# Side-chain requirements for a minibinder against a Sphingobacteriaceae STAS domain protein

An exposed helix that mixes nonpolar and charged side chains poses a chemical problem: a binder must cover the greasy surface while leaving nearby charges either solvated or paired. The site considered here, on a STAS domain-containing protein from Sphingobacteriaceae, combined such a helical surface with a neighbouring strand.

Target sequence: MEAARITQAQLEEVFSTSAGAVYQSDAERCLYIDFAGKHTKLNFLCLVRLKTAVEKVDIEKMLLDAAAPDLEIISICACEHCFVLDATGILALRELLQGAFVMFKLNHLIKDCLYRLPGSFCI

Starting sequence of the 94-residue minibinder: NKIKDKILDKTAEQILKTFAKNLKKYKDEIIEEVKESKDDDDEDIEIIEKIDTFLEIIKKFMSKGEKRELLIKLEKADNDDDLFDFLKDYKKSQ

Folding the sequences together gives this model.
Amino acid sequence: MEAARITQAQLEEVFSTSAGAVYQSDAERCLYIDFAGKHTKLNFLCLVRLKTAVEKVDIEKMLLDAAAPDLEIISICACEHCFVLDATGILALRELLQGAFVMFKLNHLIKDCLYRLPGSFCI
Amino acid sequence: NKIKDKILDKTAEQILKTFAKNLKKYKDEIIEEVKESKDDDDEDIEIIEKIDTFLEIIKKFMSKGEKRELLIKLEKADNDDDLFDFLKDYKKSQ
Repeated sequence: MEAARITQAQLEEVFSTSAGAVYQSDAERCLYIDFAGKHTKLNFLCLVRLKTAVEKVDIEKMLLDAAAPDLEIISICACEHCFVLDATGILALRELLQGAFVMFKLNHLIKDCLYRLPGSFCI
Repeated sequence: NKIKDKILDKTAEQILKTFAKNLKKYKDEIIEEVKESKDDDDEDIEIIEKIDTFLEIIKKFMSKGEKRELLIKLEKADNDDDLFDFLKDYKKSQ
């Protein structure tokens, strides 16, 4: 697909798991998250809010309390986007986001400490 | 709690696997730039060797527990110099 090739050439994959991926676009100065069958464009602040919201979910209660609902609703930045996830989905999104944020730090470290390549983008 | 620790262990393994993949990708990009420029620069060769050294440390020498400690430090680091110094210090302690 022409659009898919252009997107891949312009996007840098930050982190991926079997459940999804986070990408960074220098040209658009934005981020994308692929998760739960959704391709969501967002800025870094919204991604931080998503990570915070996912981390606040009480997984132990979801798993151990028979009266607890099986699904959680995660909504970001009062945006059009939300995720409806069971405990497995919350853990998977938490894993994806934790890895993505660490990789932002590591990718910056690689570029600054090993070789100062021109054109690094800021988030 | 046990669930939090298991998430951290799993996440640390996946992060360091991705880190190794990204280091290899950056190395391949540098090698491609050197070929296209037709200029060999001693600095480029030194960077390639640094990347190979870091790949060796991550893949061959870090135990599962050490990988978890690295993830914890990466999450708490205030700047990139602290992260890089941790990797250098780990190599020296071997």

All structures and binding outcomes described here were computed, not measured. Each design was made by mutating the best binder so far, termed the incumbent, and was compared with it.

## Helix 1 and the surrounding positions

The I15R variant was predicted to leave the binder far less able to bind the target. In binder helix 1, Ile15 had rested against target Phe15, Gly99 and Val102, whereas the arginine design could not be placed reliably. Glycine leaves a shallow hollow in a helix surface, and a long, charged side chain was probably a poor match for this one. The starting design remained the incumbent.

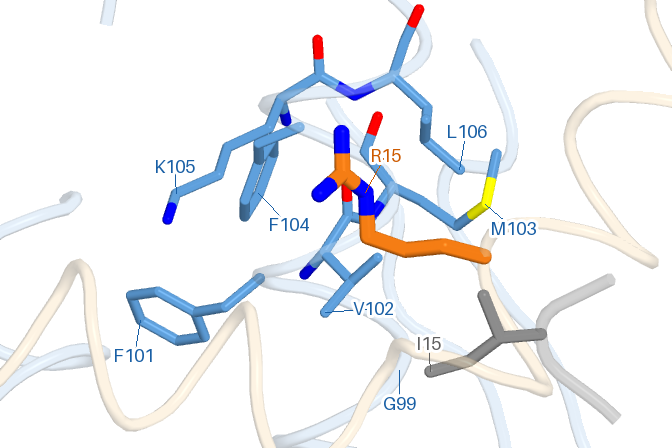
I15R overlaid on the earlier pose near target Gly99, Val102 and Met103, with the old side chain gray, the new one orange and target residues blue. Only one of the repeated predictions is pictured each time, with dashes for its possible hydrogen bonds; the text goes by what most predictions agree on, which may be fewer bonds.

Together, I15L, I51E and E75S made the binder much looser in the prediction, and no dependable complex emerged. Binder Glu75 had hydrogen-bonded to target Gln98 and touched target Val102, while binder Ile51 had lacked a steady partner. Altered branching at position 15, a new charge in helix 2 or the shorter side chain at 75 could each have contributed. None was kept.

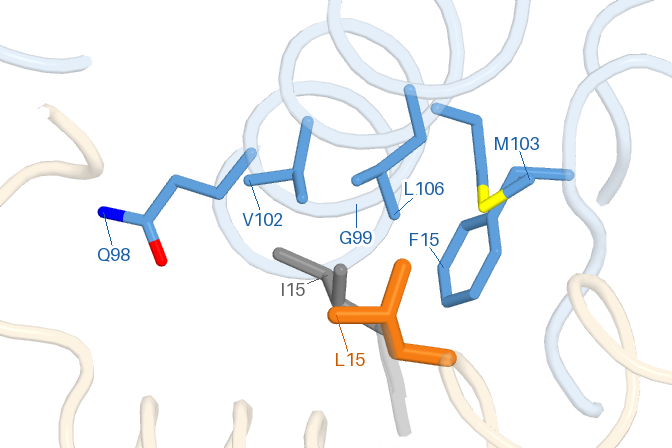
I15L beside target Phe15, Gly99 and Val102.

For L23Y, predicted affinity went down, and the mutation was dropped. Binder Leu23 had lain against target Ile110. Tyrosine may have been too bulky or polar for that contact, although its placement was too uncertain to tell.

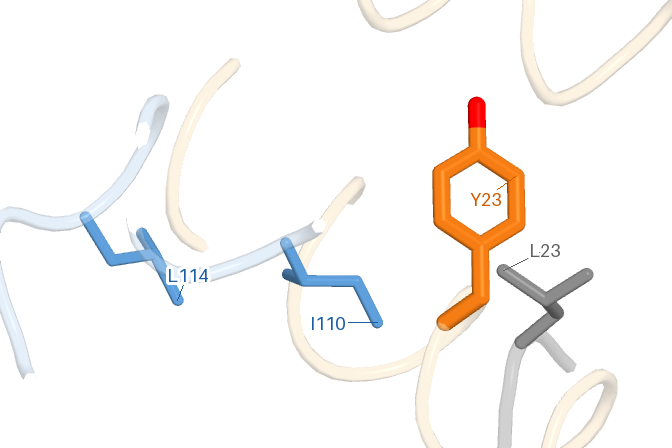
L23Y with target Ile110 and Leu114.

With F19Y installed, the design was expected to be an inferior binder and was set aside. Binder Phe19 had covered target Leu106 and Ile110, and the variant gave no reliable pose. Because tyrosine adds only a hydroxyl, the likely cost was burying a polar group against side chains unable to hydrogen-bond with it.

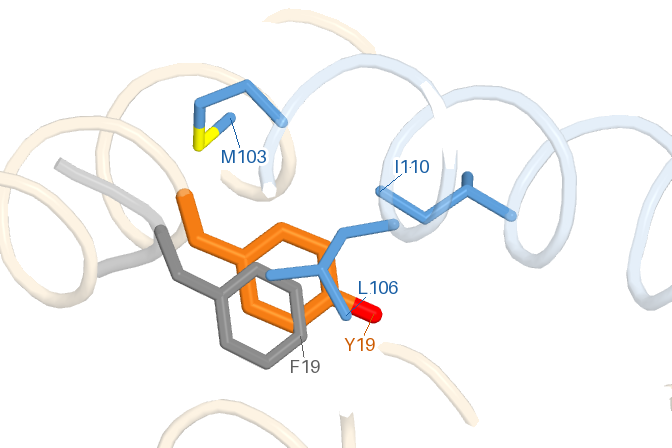
F19Y with target Met103, Leu106 and Ile110.

When introduced into a binder loop, A77D had essentially no effect on modelled binding and was not retained. Alanine and aspartate both only grazed target Lys105, so the added charge found no salt bridge. Elsewhere, binder Thr11 and Ile51 gained contacts with target Glu95 and Leu114, respectively, while binder Leu71 left target Val102.

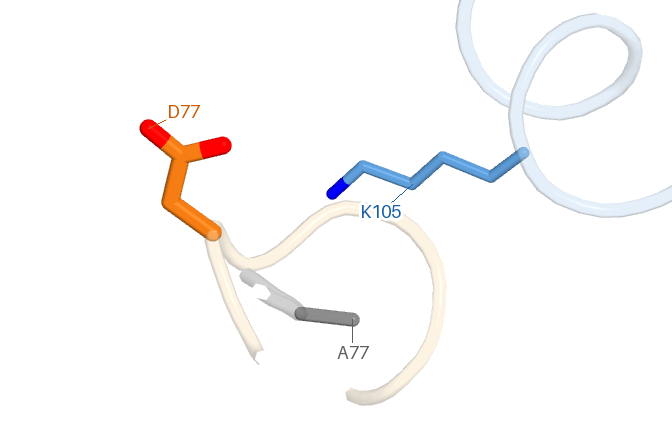
A77D near target Lys105, with the old binder overlaid on the new pose.

The I15H variant was computed to be far less able to bind and was discarded. The packing of binder Ile15 against target Phe15, Gly99 and Val102 gave way to an undefined arrangement. Histidine is shorter than arginine and usually neutral, which suggested that shape or polarity also mattered here.

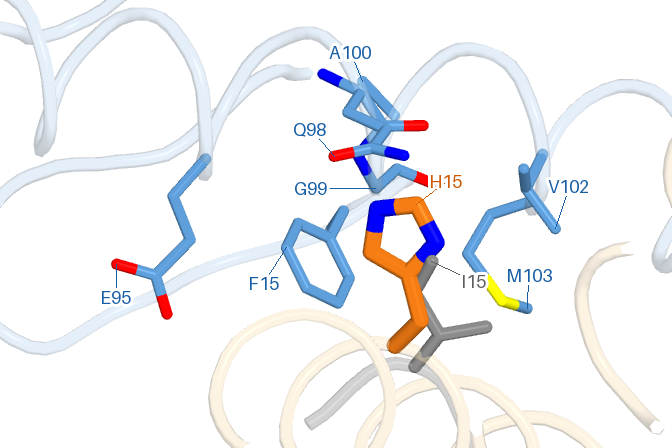
I15H overlaid on the earlier pose near target Phe15, Gly99 and Val102.

Combining I3F, I15H and F19M gave a much looser predicted binder, with no trustworthy pose, and the incumbent stood. Binder Ile3 had only skimmed target Leu63, whereas the other mutations replaced central nonpolar contacts. I15H alone had fared similarly, so little could be inferred about its companions.

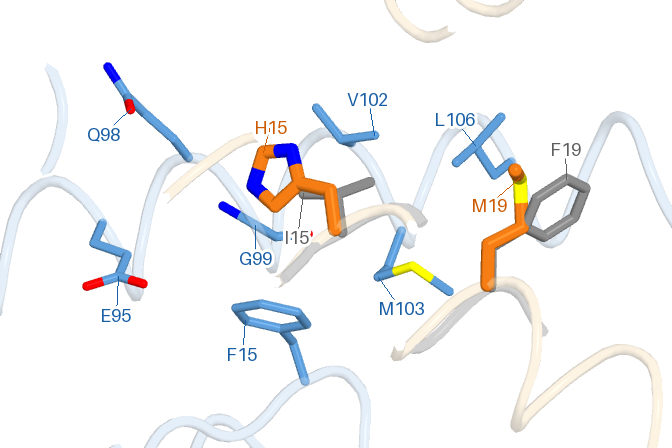
I15H and F19M with target Phe15, Gly99, Val102 and Leu106.

For F19W, L23F and K50L together, computed affinity fell sharply, and none was carried forward. Binder Phe19 and Leu23 had shared target Ile110, while binder Lys50 had made no steady contact. Enlarging side chains on adjacent helical turns may have crowded the interface, but no reliable complex was available to confirm this.

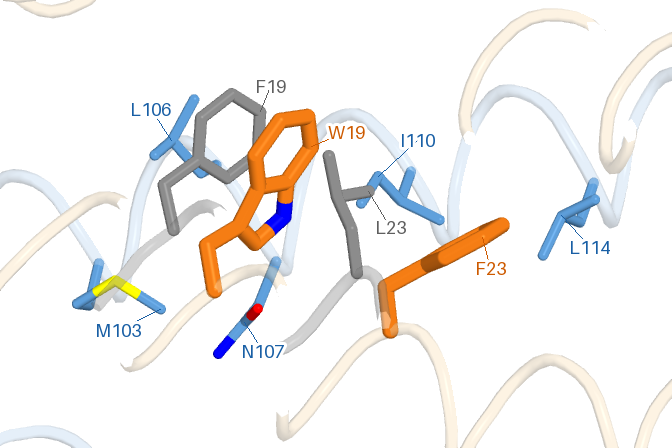
F19W and L23F with target Leu106, Ile110 and Leu114.

## The two ends of the target's helical surface

With T11R installed, the design was predicted to be a far superior binder and became the incumbent. Binder Thr11 had simply leaned on target Gln98, whereas arginine hydrogen-bonded to it. The pose also shifted, and binder Lys50 formed hydrogen bonds to the backbone of target Cys113, Leu114 and Arg116. These gains apparently outweighed the lost packing of binder Leu71 and Leu74 and the lost hydrogen bond from binder Glu75 to target Gln98.

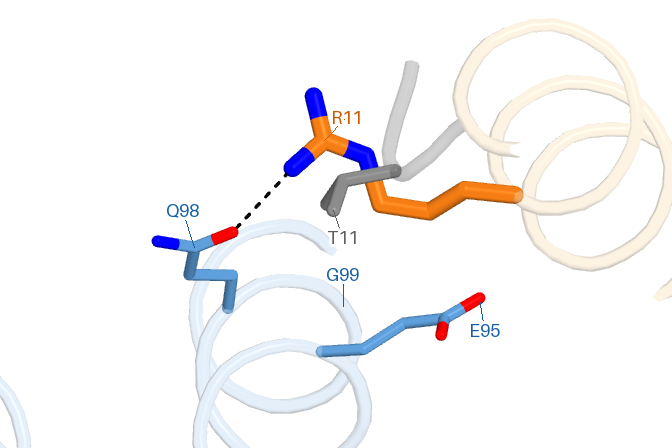
T11R with target Glu95, Gln98 and Gly99.

When introduced together, Y26E, I47R and D80G improved modelled binding, and all were carried forward. Binder Tyr26 had lain against target Ile110 and Lys111; glutamate instead formed a salt bridge with target Lys111 and a hydrogen bond to target Tyr115. In binder helix 2, Arg47 preserved isoleucine's packing against target Leu114 and Tyr115 and added a hydrogen bond to the backbone of that leucine. In binder helix 4, Gly80 replaced a like-charge approach to target Asp112 with a backbone hydrogen bond.

Binder Arg11 also gained a salt bridge with target Glu95, while losses included the one between binder Lys25 and target Glu12. Each mutation made chemical sense, but their contributions could not be separated.

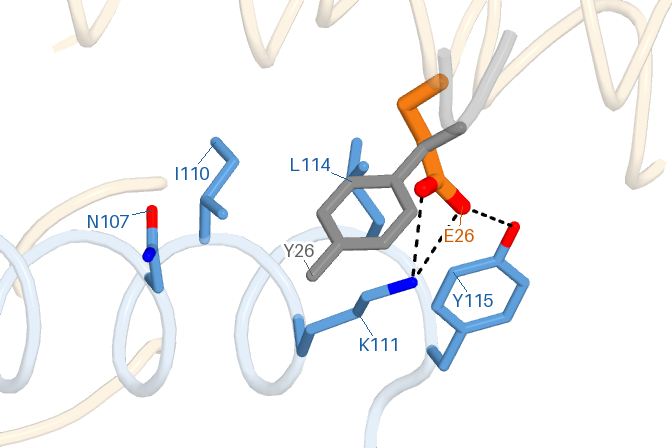
Y26E with target Ile110, Lys111 and Tyr115.

## The flanks and the central patch

The E75L variant was predicted to leave the binder about as able to bind as before and was not adopted. In binder helix 3, leucine kept the backbone hydrogen bond to target Lys105 and extended packing from target Val102 to Lys105 and Leu106. Binder Ala77 gained contact with target Leu109, but loss of its backbone hydrogen bond and of the binder Arg11 salt bridge may have offset the additions.

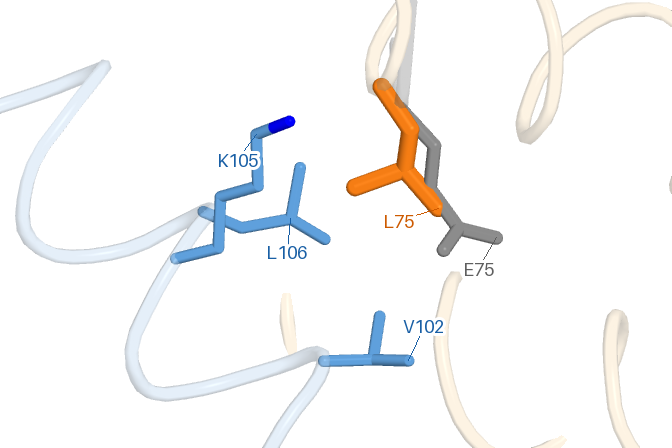
E75L with target Val102, Lys105 and Leu106.

K21R made the modelled binder neither tighter nor looser than the incumbent, so lysine stayed. Both side chains reached from binder helix 1 to form a salt bridge with Glu13 on the target strand, suggesting that either positive group sufficed.

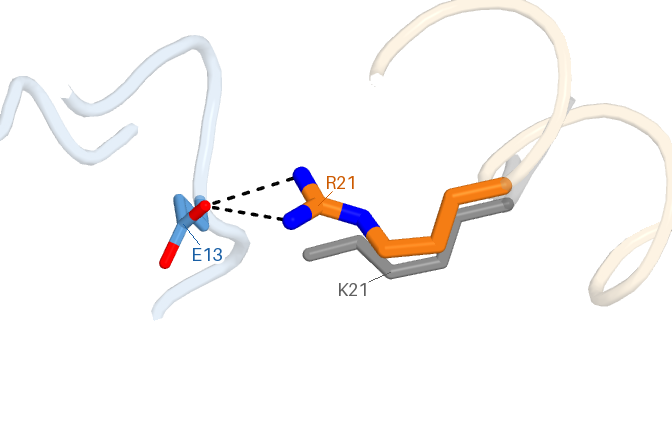
K21R with target Glu13.

For G80Q, predicted affinity declined, and glycine was retained. Glutamine lay against target Asp112 and Cys113 but lost the backbone hydrogen bond to that aspartate. A side chain here, like the original aspartate, probably hindered close approach of the binder backbone.

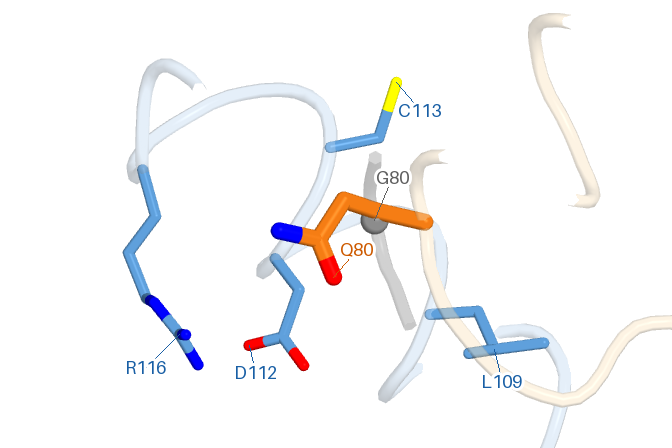
G80Q with target Leu109, Asp112 and Cys113.

With F19M installed, the design was expected to be an equivalent binder, and the incumbent stood. Methionine kept phenylalanine's contact with target Ile110 but not with target Leu106. Binder Leu23 and Phe54 also left target Ile110, while binder Ile15 reached target Met103. A flexible nonpolar side chain thus appeared acceptable at position 19.

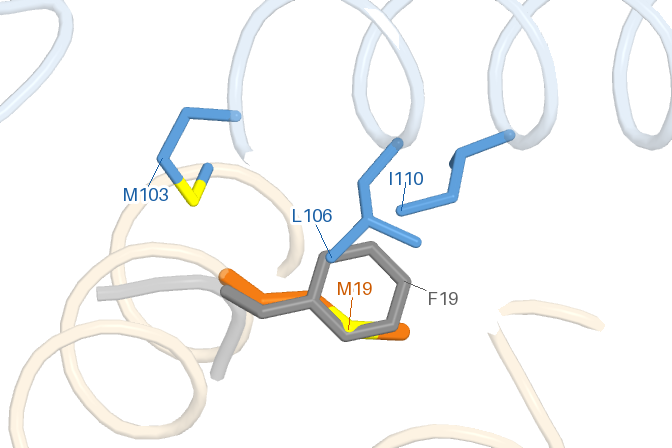
F19M with target Met103, Leu106 and Ile110.

## The start of helix 1 and the helix 4 side of the interface

When introduced together, K2L, R11L and F84I improved predicted binding, giving a new incumbent. Binder Leu11 gave up arginine's salt bridge to target Glu95 and hydrogen bond to target Gln98, instead nestling against both residues and target Phe15. Binder position 2 still had no steady contact, and position 84 remained marginal beside target Cys113. Binder Leu74 regained target Leu106, while binder Glu75 left target Val102. Nonpolar burial at position 11 was a plausible explanation, but no design isolated it.

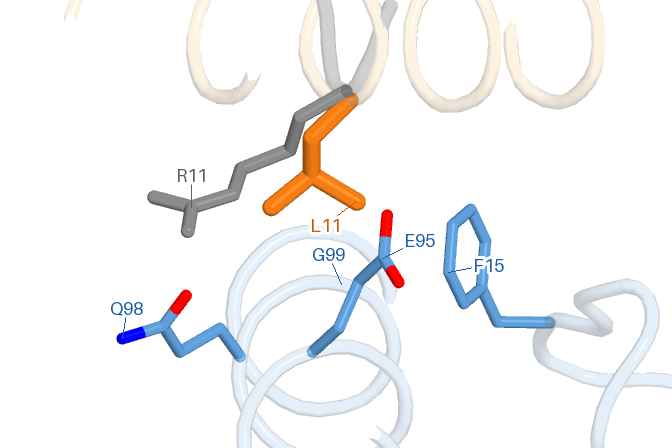
R11L with target Phe15, Glu95 and Gln98.

L23F, D81Q and L83V jointly made the computed binder looser and were rejected. Binder Phe23 still met target Ile110, and binder Gln81 settled against target Arg116, which aspartate had only brushed. However, binder Leu83 had spanned target Leu109, Ile110 and Cys113, and valine reached only the cysteine. Polar links to target Lys105, Asn107 and Lys111 also disappeared. New peripheral packing against target Pro118 and Phe121 apparently did not compensate.

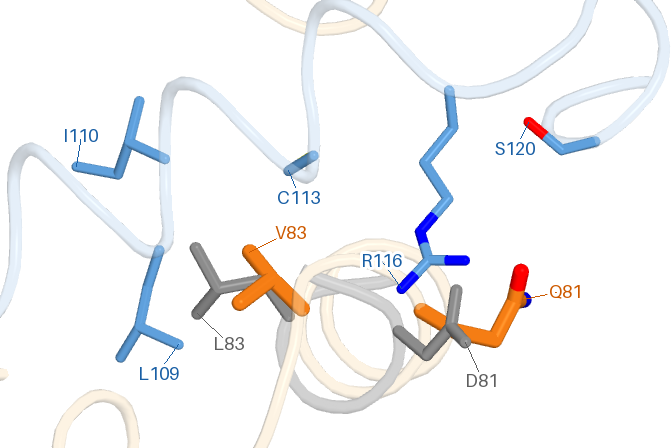
L83V and D81Q with target Leu109, Ile110, Cys113 and Arg116.

For I51L, E75L and K88R, predicted affinity stayed about level, and the incumbent was kept. Binder position 51 touched target Leu114 with either side chain, and position 88 remained without a steady partner. Binder Leu75 added packing against target Val102, Lys105 and Leu106, perhaps balanced by loss of the salt bridge between binder Lys21 and target Glu13.

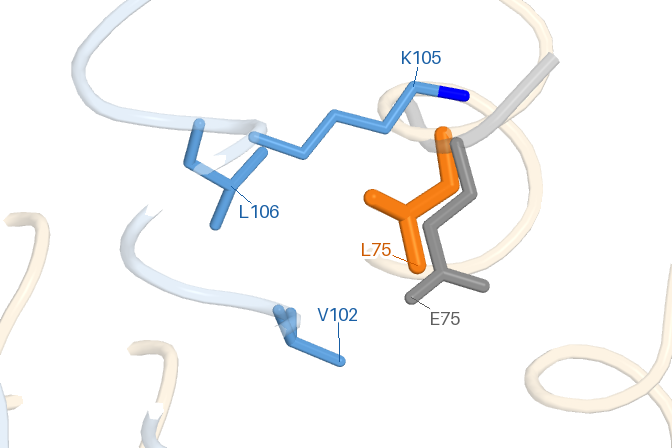
E75L beside target Val102, Lys105 and Leu106.

With D81R installed, the design was modelled as an equivalent binder and was not adopted. Binder Asp81 had scarcely reached target Arg116, whereas arginine rested on target Leu117. Binder Glu43 and Glu46 also engaged target Pro118 and Gly119, respectively. The contacts did not explain why these additions brought no benefit.

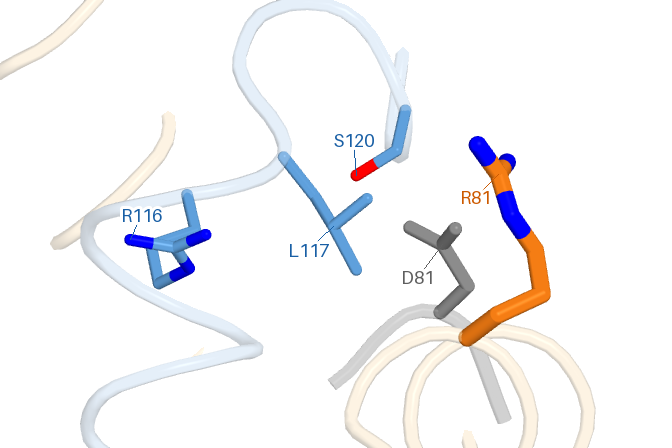
D81R with target Arg116, Leu117 and Ser120.

## The whole interface

The best design carried K2L, T11L (by way of arginine), Y26E, I47R, D80G and F84I. It was predicted to bind far better than the starting design, with a confidently modelled interface.

Final sequence: NLIKDKILDKLAEQILKTFAKNLKKEKDEIIEEVKESKDDDDEDIERIEKIDTFLEIIKKFMSKGEKRELLIKLEKADNGDDLIDFLKDYKKSQ

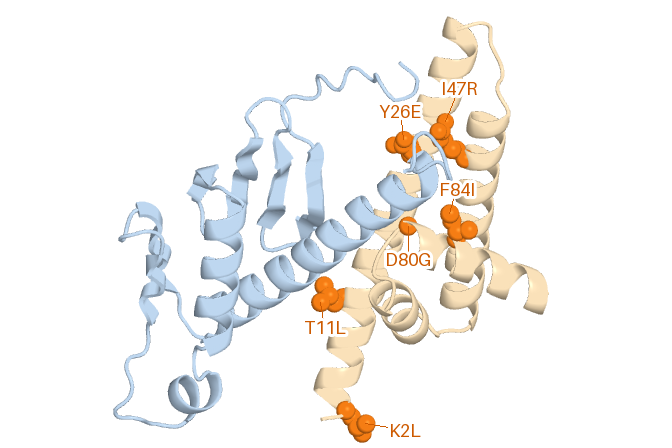
The final complex, with the target pale blue, the binder pale orange and side chains that differ from the start shown as orange spheres.

The predictions favoured a closely fitted nonpolar centre. Binder Ile15 covered target Phe15, Gly99 and Val102, while binder Phe19, Leu23, Phe54 and Leu83 gathered around target Ile110. Methionine was tolerated at position 19. At position 11, arginine was much preferred to threonine, and leucine did better still in combination with other mutations.

Around that centre, the favoured designs offered complementary polar groups: binder Lys21 and Lys25 opposite target Glu13 and Glu12, binder Asn22 at target Asn107, and binder Glu26 at target Lys111 and Tyr115. Binder Arg47 and Lys50 hydrogen-bonded to the backbone at the end of the target helix, and glycine suited position 80 beside target Asp112.

The predictions disfavoured arginine or histidine at binder position 15, tyrosine at 19 or 23, and glutamine at 80. Shortening binder Leu83 was also suspect, although it was tested only in combination. Extra packing from positions 75 and 81 brought no predicted advantage.